# Nanobody mutants against a Bacteroidota acyltransferase

The target was an acyltransferase from Bacteroidota.

Target sequence: MPYVMVASGGQFIIGKNFSMHNGIKGNPIGSYNKCTFFVDKGARLTIGDHVGISQAALICHHSITIGNDVKIGGGVRIYDTDFHSLDAAIRAGKDDILHKAKAPVVIGNNAFIGAFSIILKGVTIGQNSIIGAGSVVTRSVPDNQIWAGNPAKFIKEA

Starting nanobody, numbered sequentially rather than by an antibody scheme: QVQLVESGGGSVQAGGSLRLSCAASGYTNGIDMMGWFRQAPGKEREGVAALRKAVNEPYYADSVKGRFTVSLDNAKNTVYLQMNSLKPEDTALYYCAAQLMRESAYDLGKGPIYWGQGTQVTVSA

In silico complex, binder last:
Amino acid sequence: MPYVMVASGGQFIIGKNFSMHNGIKGNPIGSYNKCTFFVDKGARLTIGDHVGISQAALICHHSITIGNDVKIGGGVRIYDTDFHSLDAAIRAGKDDILHKAKAPVVIGNNAFIGAFSIILKGVTIGQNSIIGAGSVVTRSVPDNQIWAGNPAKFIKEA
Amino acid sequence: QVQLVESGGGSVQAGGSLRLSCAASGYTNGIDMMGWFRQAPGKEREGVAALRKAVNEPYYADSVKGRFTVSLDNAKNTVYLQMNSLKPEDTALYYCAAQLMRESAYDLGKGPIYWGQGTQVTVSA
């Protein structure tokens, strides 16, 4: 069973034919972790049709949109927030949470996110694009491309 | 340079239909959203309909819901606006707009927005 938390006014919507694997028995390529779905107050997490996810964490403080026919490999992390201010003085103070940056994440239709990759706030993965395993995606990826690395960079057309 | 080429405007009687199109070219980053705004004489520019390209998700202003349909041909990067059951209140200069994808997670600004020159839609009683 996954971990699911939806705060007041949050929305978590899943389309048809969703497939999910938790722990080592669910998908031996991933990790022993459960899938985690967190939706903060007023945030919106939307997952389209025919999506498969294994041992991934989707942490939504603004909006995360997963399109149709998306595959998300084991151990993937998708965050639409920095969780904390990037200013050290503000981060040390009582107002830190009020200054955390948030920006929507969009995973386009037919995208494939390789295992153990991290998708950062504000990133859009274009339709049909592929993220190589173990990548950190800090910039949006156009349609029909393969990107990989930390930070992820263009490899070739898909 | 990003260019947006609009077409399909014109004059029509109330109750009629028009179809606008807008083709995007010259972009170096991917496109995040494409859509339509309009501006009537003496009024501020307002959003009409838009579509998030990566997931083909449309958005509509309340004033046009059920009458207008936005769609996208991804291969041509062309957005369309099908306008049915037109009213005199829909008379305006219609602008195509495209917003590029955000360049970096550490750049807090949204992607830049580019505008077309506009195409006139006139609906007579």

Every structure and outcome here was computed by a prediction model, and no binding was measured.

## CDR2 near target V106 and N109

The R52→T mutant, in CDR2, was a far poorer predicted binder than the starting design, which served as the first incumbent. R52 had rested against target V106, and with threonine the model could not place the nanobody reliably. A short, branched side chain probably could not cover the surface reached by arginine's long stem.

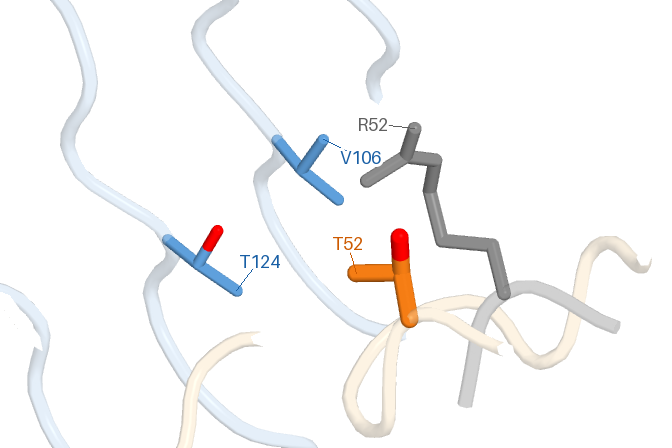
Close-up of R52→T with target V106 and T124, showing the old side chain in gray, the new one in orange and the target's residues in blue. Only one of the repeated predictions is pictured each time, with dashes for its possible hydrogen bonds; the text counts only contacts that most of the models share.

With A54→Y, also in CDR2, predicted affinity fell sharply. The main chain of A54 had formed a hydrogen bond with the main chain of target N109, whereas the mutant had no dependable binding arrangement. Such a bond requires the two chains to lie close together, which may have left no room for an aromatic ring.

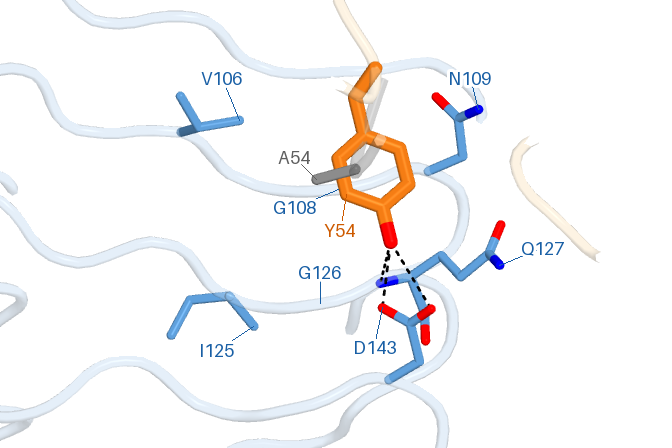
A54→Y beside target V106, G108, N109, I125, G126, Q127 and D143.

## CDR3 and the far end of CDR2

In CDR3, S104→V was expected to reduce affinity. The serine had only grazed target T138 and R139, yet with valine the nanobody's position became uncertain. Since there was little contact to lose, the likelier cause was valine's branched side chain crowding the site or restricting the loop's shape.

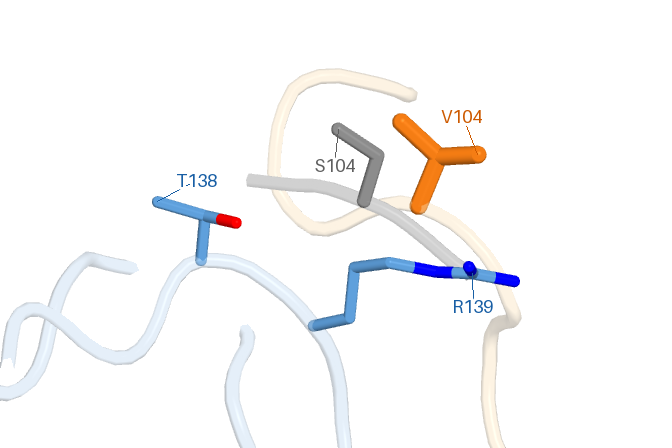
S104→V with target T138 and R139.

Predicted binding was weaker for L108→Y, farther along CDR3. Leucine had made light contact with target A101 and K121, while tyrosine settled against A101. That closer contact brought no benefit, and the contacts alone did not explain the decline.

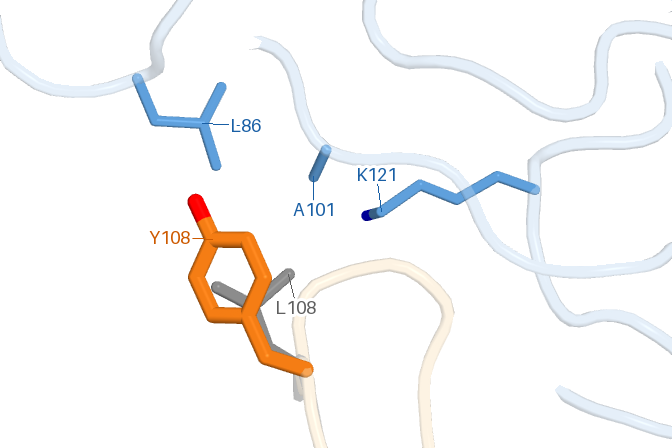
L108→Y near target L86, A101 and K121.

The CDR3 replacement M101→I gave a poorer predicted binder. Methionine had lain across target T124, S140, V141 and P142, and the isoleucine mutant could not be docked with any certainty. Both residues are hydrophobic, so shape probably mattered: methionine is slender and flexible enough to follow a surface, while isoleucine branches next to the backbone.

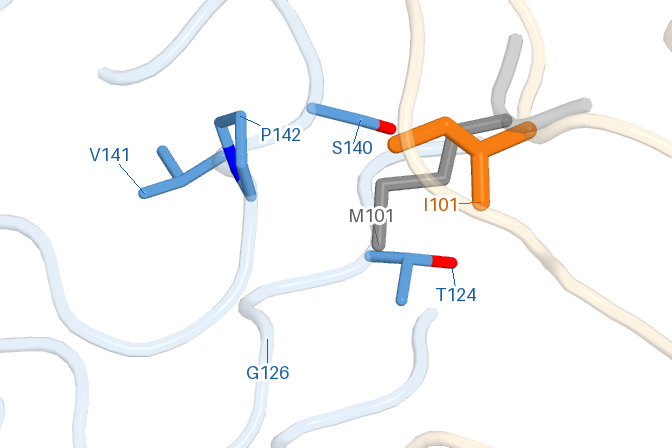
M101→I among target T124, G126, S140, V141 and P142.

At the far end of CDR2, E57→Q left predicted affinity about the same. Glutamate had brushed target R44 and T65, and glutamine kept no lasting contact. Despite the nearby arginine, the negative charge seemed to contribute little in this design, and the replacement was not kept.

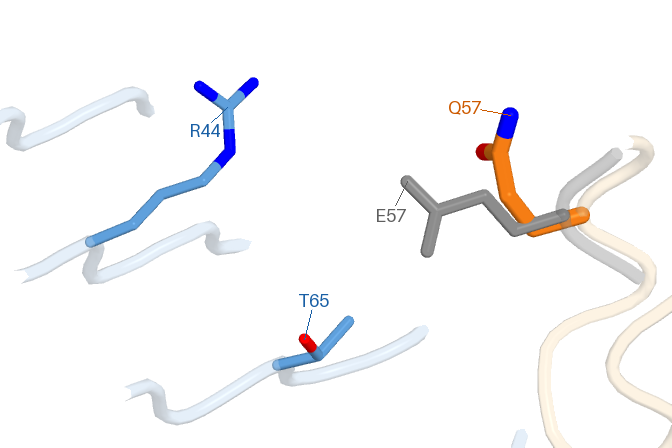
E57→Q with target R44 and T65.

Y59→V, in the same stretch, also made no real difference to predicted binding. Neither tyrosine nor valine touched the target consistently, which suggested that the position lay outside the working interface. The starting design remained the incumbent.

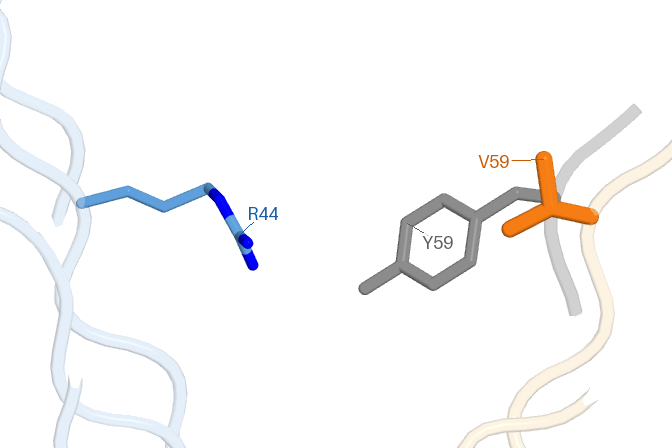
Y59→V shown with target R44.

## The target's R139–S140 loop and the middle of CDR2

With E103→N in CDR3, predicted affinity rose, and the mutant became the incumbent. Glutamate had formed a salt bridge with target R139 and a hydrogen bond to it through its own backbone. Asparagine held the same arginine with a side-chain hydrogen bond instead. Exposed salt bridges often yield little because water competes for both charges, and the shorter, neutral amide may have fitted better, although the contacts did not establish this.

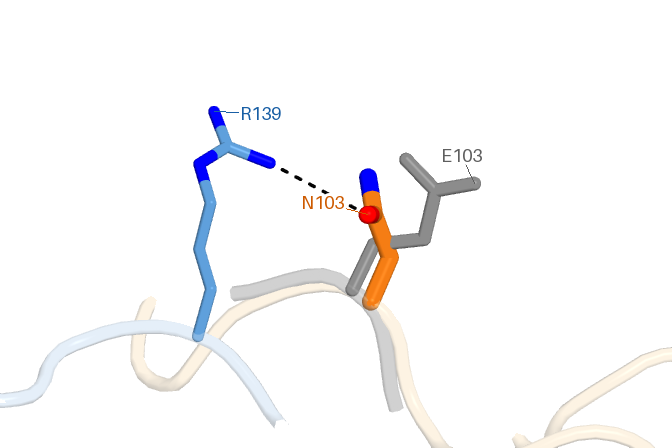
E103→N next to target R139.

The neighboring replacement R102→F left predicted binding essentially unchanged. Arginine had leaned on target G122 and hydrogen-bonded through its backbone to target S140. Phenylalanine had no persistent contact, and the nanobody also lost the N103 bond to target R139 and the nonpolar contact of A105 with target K121. Why these losses cost so little was unclear. The incumbent kept R102.

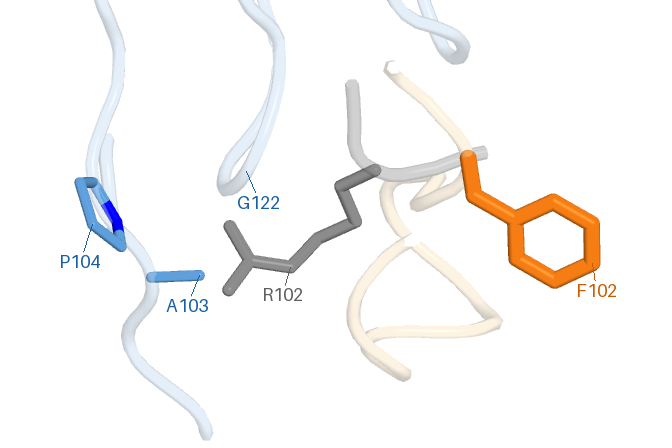
R102→F with target A103, P104 and G122.

Back in CDR2, A54→L was expected to reduce affinity greatly. In place of alanine's main-chain bond with target N109, the prediction offered no trustworthy complex. Leucine and tyrosine differ in shape and polarity but are both much larger than alanine, so lack of space was the simplest explanation for both results.

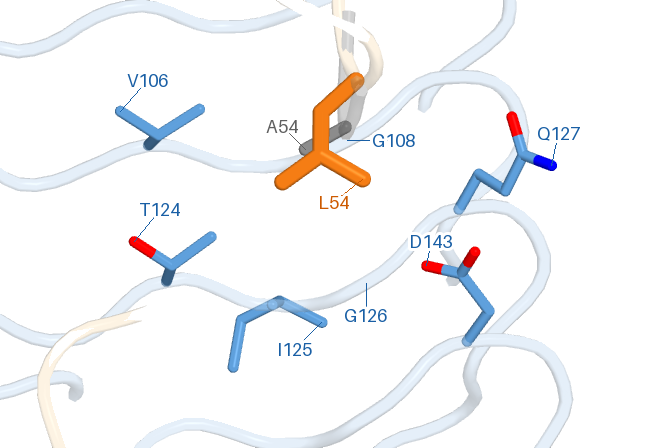
A54→L beside target V106, G108, T124, I125, G126, Q127 and D143.

Predicted binding was much weaker with N56→I, also in CDR2. Asparagine had made only glancing contact with target N109 and Q127, but the isoleucine mutant found no well-defined position on the target. Such slight contacts did not account for so large an effect. Asparagine readily adopts turn conformations that isoleucine resists, so it may have helped shape the loop carrying K53, A54 and V55.

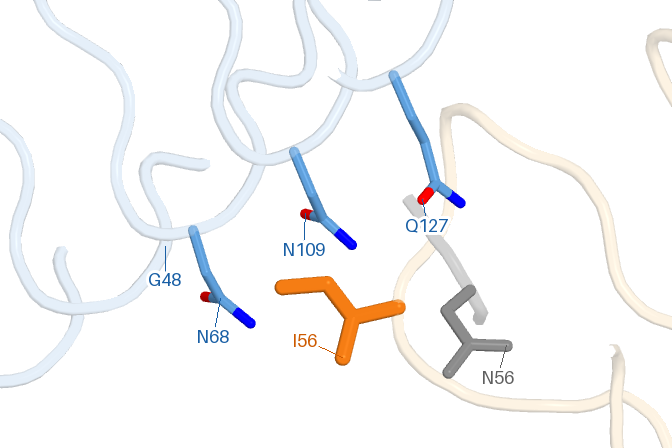
N56→I, with the mutant laid onto the earlier design's pose, near target G48, N68, N109 and Q127.

## CDR3 and CDR1

A105→S, in CDR3, produced a better predicted binder and was carried forward with N103 as the new incumbent. Alanine had nestled against target L120, K121 and T138, with its backbone hydrogen-bonded to K121 and to the main chain of T138. Serine preserved all of this and added hydrogen bonds to both the backbone and the side chain of K121. The nanobody's N103 also gained a main-chain bond with target S140. The hydroxyl appeared to supply a polar partner while remaining small enough for the site.

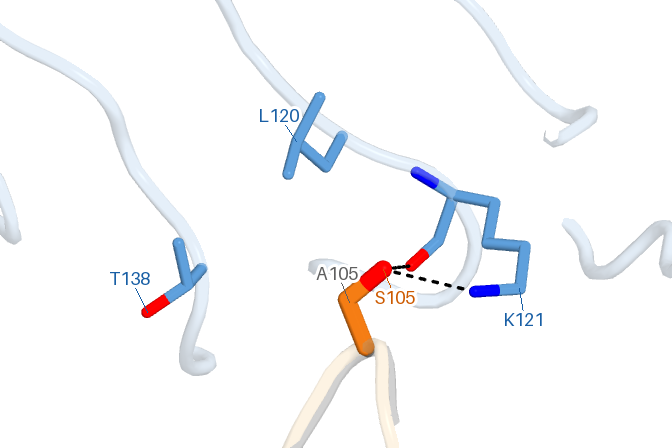
A105→S with target L120, K121 and T138.

Predicted affinity fell with R102→K, although the CDR3 position kept its positive charge. Arginine's backbone had bonded to target S140, whereas lysine only skimmed S140 and G122. The backbone of N103 traded its bond with S140 for one to target R139, and S105 lost its contact with target L120. These changes suggested a small shift of the loop. Phenylalanine had been tolerated despite losing contacts too, though in an earlier incumbent, so no simple side-chain rule emerged.

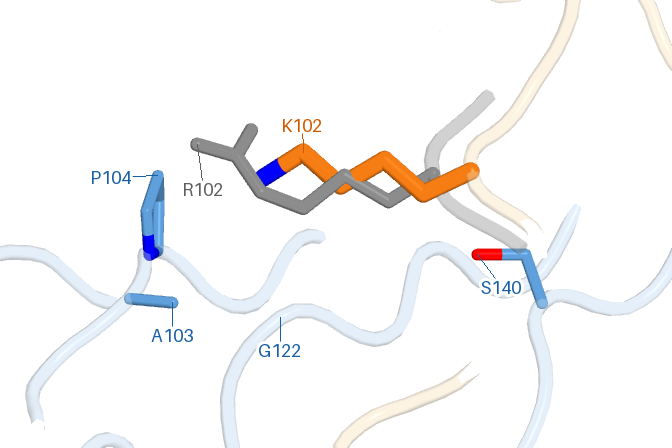
R102→K near target A103, P104, G122 and S140.

In CDR1, G30→P gave a much poorer predicted binder. Glycine had scarcely reached target P142, while proline pressed against it, and the nanobody's S104 gained contact with target R139. However, M101 lost its own contact with P142, and N103 lost its main-chain bond with target S140. The rigid proline may have distorted CDR1 or displaced CDR3 from this part of the target.

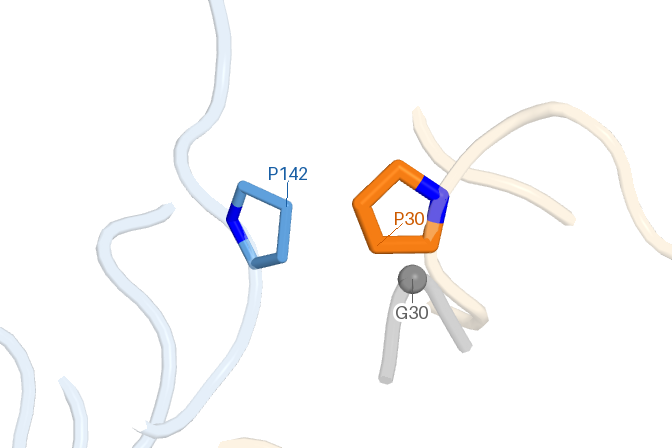
G30→P against target P142.

The CDR3 replacement L108→I was expected to reduce affinity. In this incumbent, leucine sat against target A103 and K121, whereas isoleucine made only faint contact with target A101. The backbone of N103 again switched from target S140 to R139. Since both a bulkier ring and an isomer had fared worse, leucine's particular shape probably suited this patch.

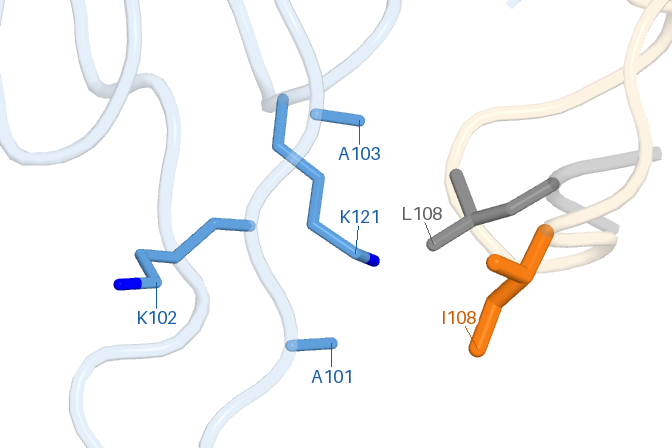
L108→I with target A101, K102, A103 and K121.

Predicted binding was weaker after N29→V in CDR1. Asparagine had lain against target D143, and their main chains had shared a hydrogen bond. Valine made no sustained contact, and CDR3 lost both the N103 bond with target S140 and the Y106 contact with target L86. A branched, nonpolar residue was plausibly a poor neighbor for the aspartate, and releasing CDR1 may have unsettled CDR3.

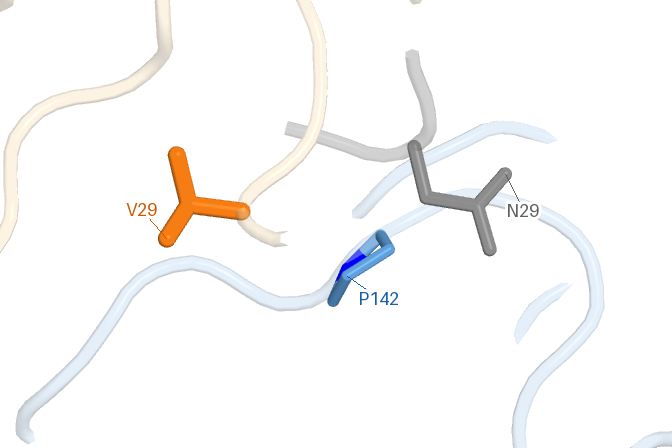
N29→V, with the old binder laid onto the new pose, near target P142.

S104→G, in CDR3, was expected to enhance affinity, and this mutant became the incumbent. Serine had been in light contact with target T138 and R139, and glycine also approached K121, G122 and S140, just as lightly. Elsewhere, N29 gained a hydrogen bond to the backbone of target D143, and Y106 came to rest on target T138. S105 gave up its nonpolar contacts with target L120 and T138 and its bond to the K121 side chain through its hydroxyl. Together with the valine result, this suggested that the position needed minimal bulk or a flexible backbone to let the loop settle.

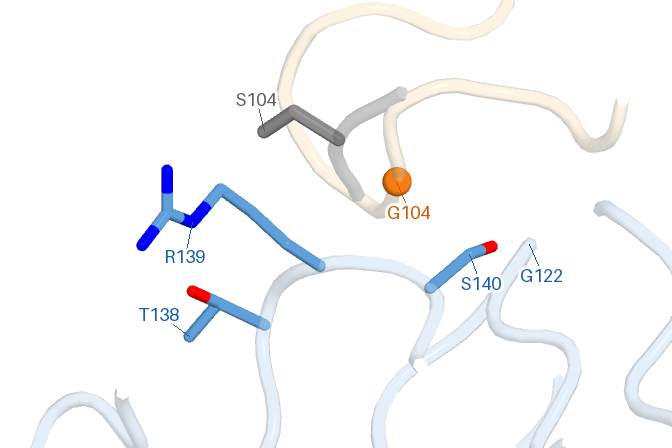
S104→G with target G122, T138, R139 and S140.

## The whole interface

The best design carried E103→N + S104→G + A105→S. It was a far better predicted binder than the starting nanobody, and its interface was modelled with confidence.

Final sequence: QVQLVESGGGSVQAGGSLRLSCAASGYTNGIDMMGWFRQAPGKEREGVAALRKAVNEPYYADSVKGRFTVSLDNAKNTVYLQMNSLKPEDTALYYCAAQLMRNGSYDLGKGPIYWGQGTQVTVSA

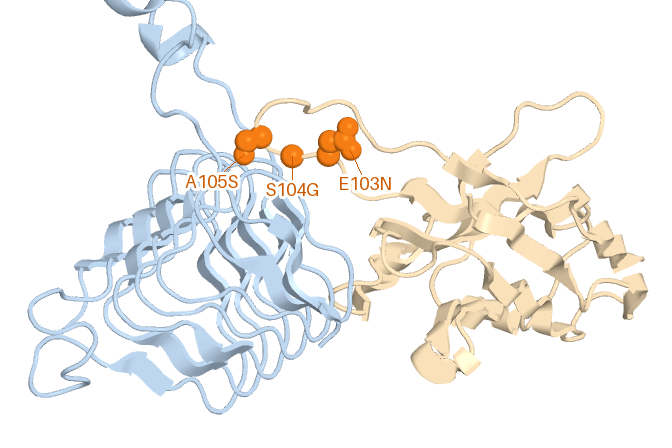
The whole final complex, with the target in pale blue, the nanobody in pale orange and the side chains that differ from the start as orange spheres.

Along target K121 and T138–P142, the predictions favored a CDR3 with compact residues and hydrogen bonds involving the backbone. They preferred neutral asparagine at nanobody position 103, even at the cost of a salt bridge, glycine at 104, and a small hydroxyl at 105 to reach target K121. In the final model, R102 and N103 bonded to target S140 through their backbones, and S105 did so to T138. Around them, the predictions favored flexible, unbranched M101 over target T124 and S140–P142, and leucine at 108 against target A103. Y106 lay on target T138 but was never varied.

In CDR2, the predictions favored long R52 against target V106, small A54 where the main chain met target N109, and asparagine at 56. Untested supporting contacts came from K53 with target Q127 and D143, V55 with target T65 and G67, and framework N74 with target Q127. E57 formed a salt bridge with target R44 in the final model, although its charge had been dispensable earlier, and position 59 tolerated valine. In CDR1, the preference was for polar N29 beside target D143 and glycine at 30.

The predictions disfavored bulk at nanobody position 54, proline at 30, lysine at 102 and tyrosine at 108. Side chains that branch next to the backbone lowered predicted affinity at 29, 52, 56, 101, 104 and 108. Overall, the predictions favored letting the nanobody's loops lie close to the target over adding bulk, and even residues with little direct contact could matter for that fit.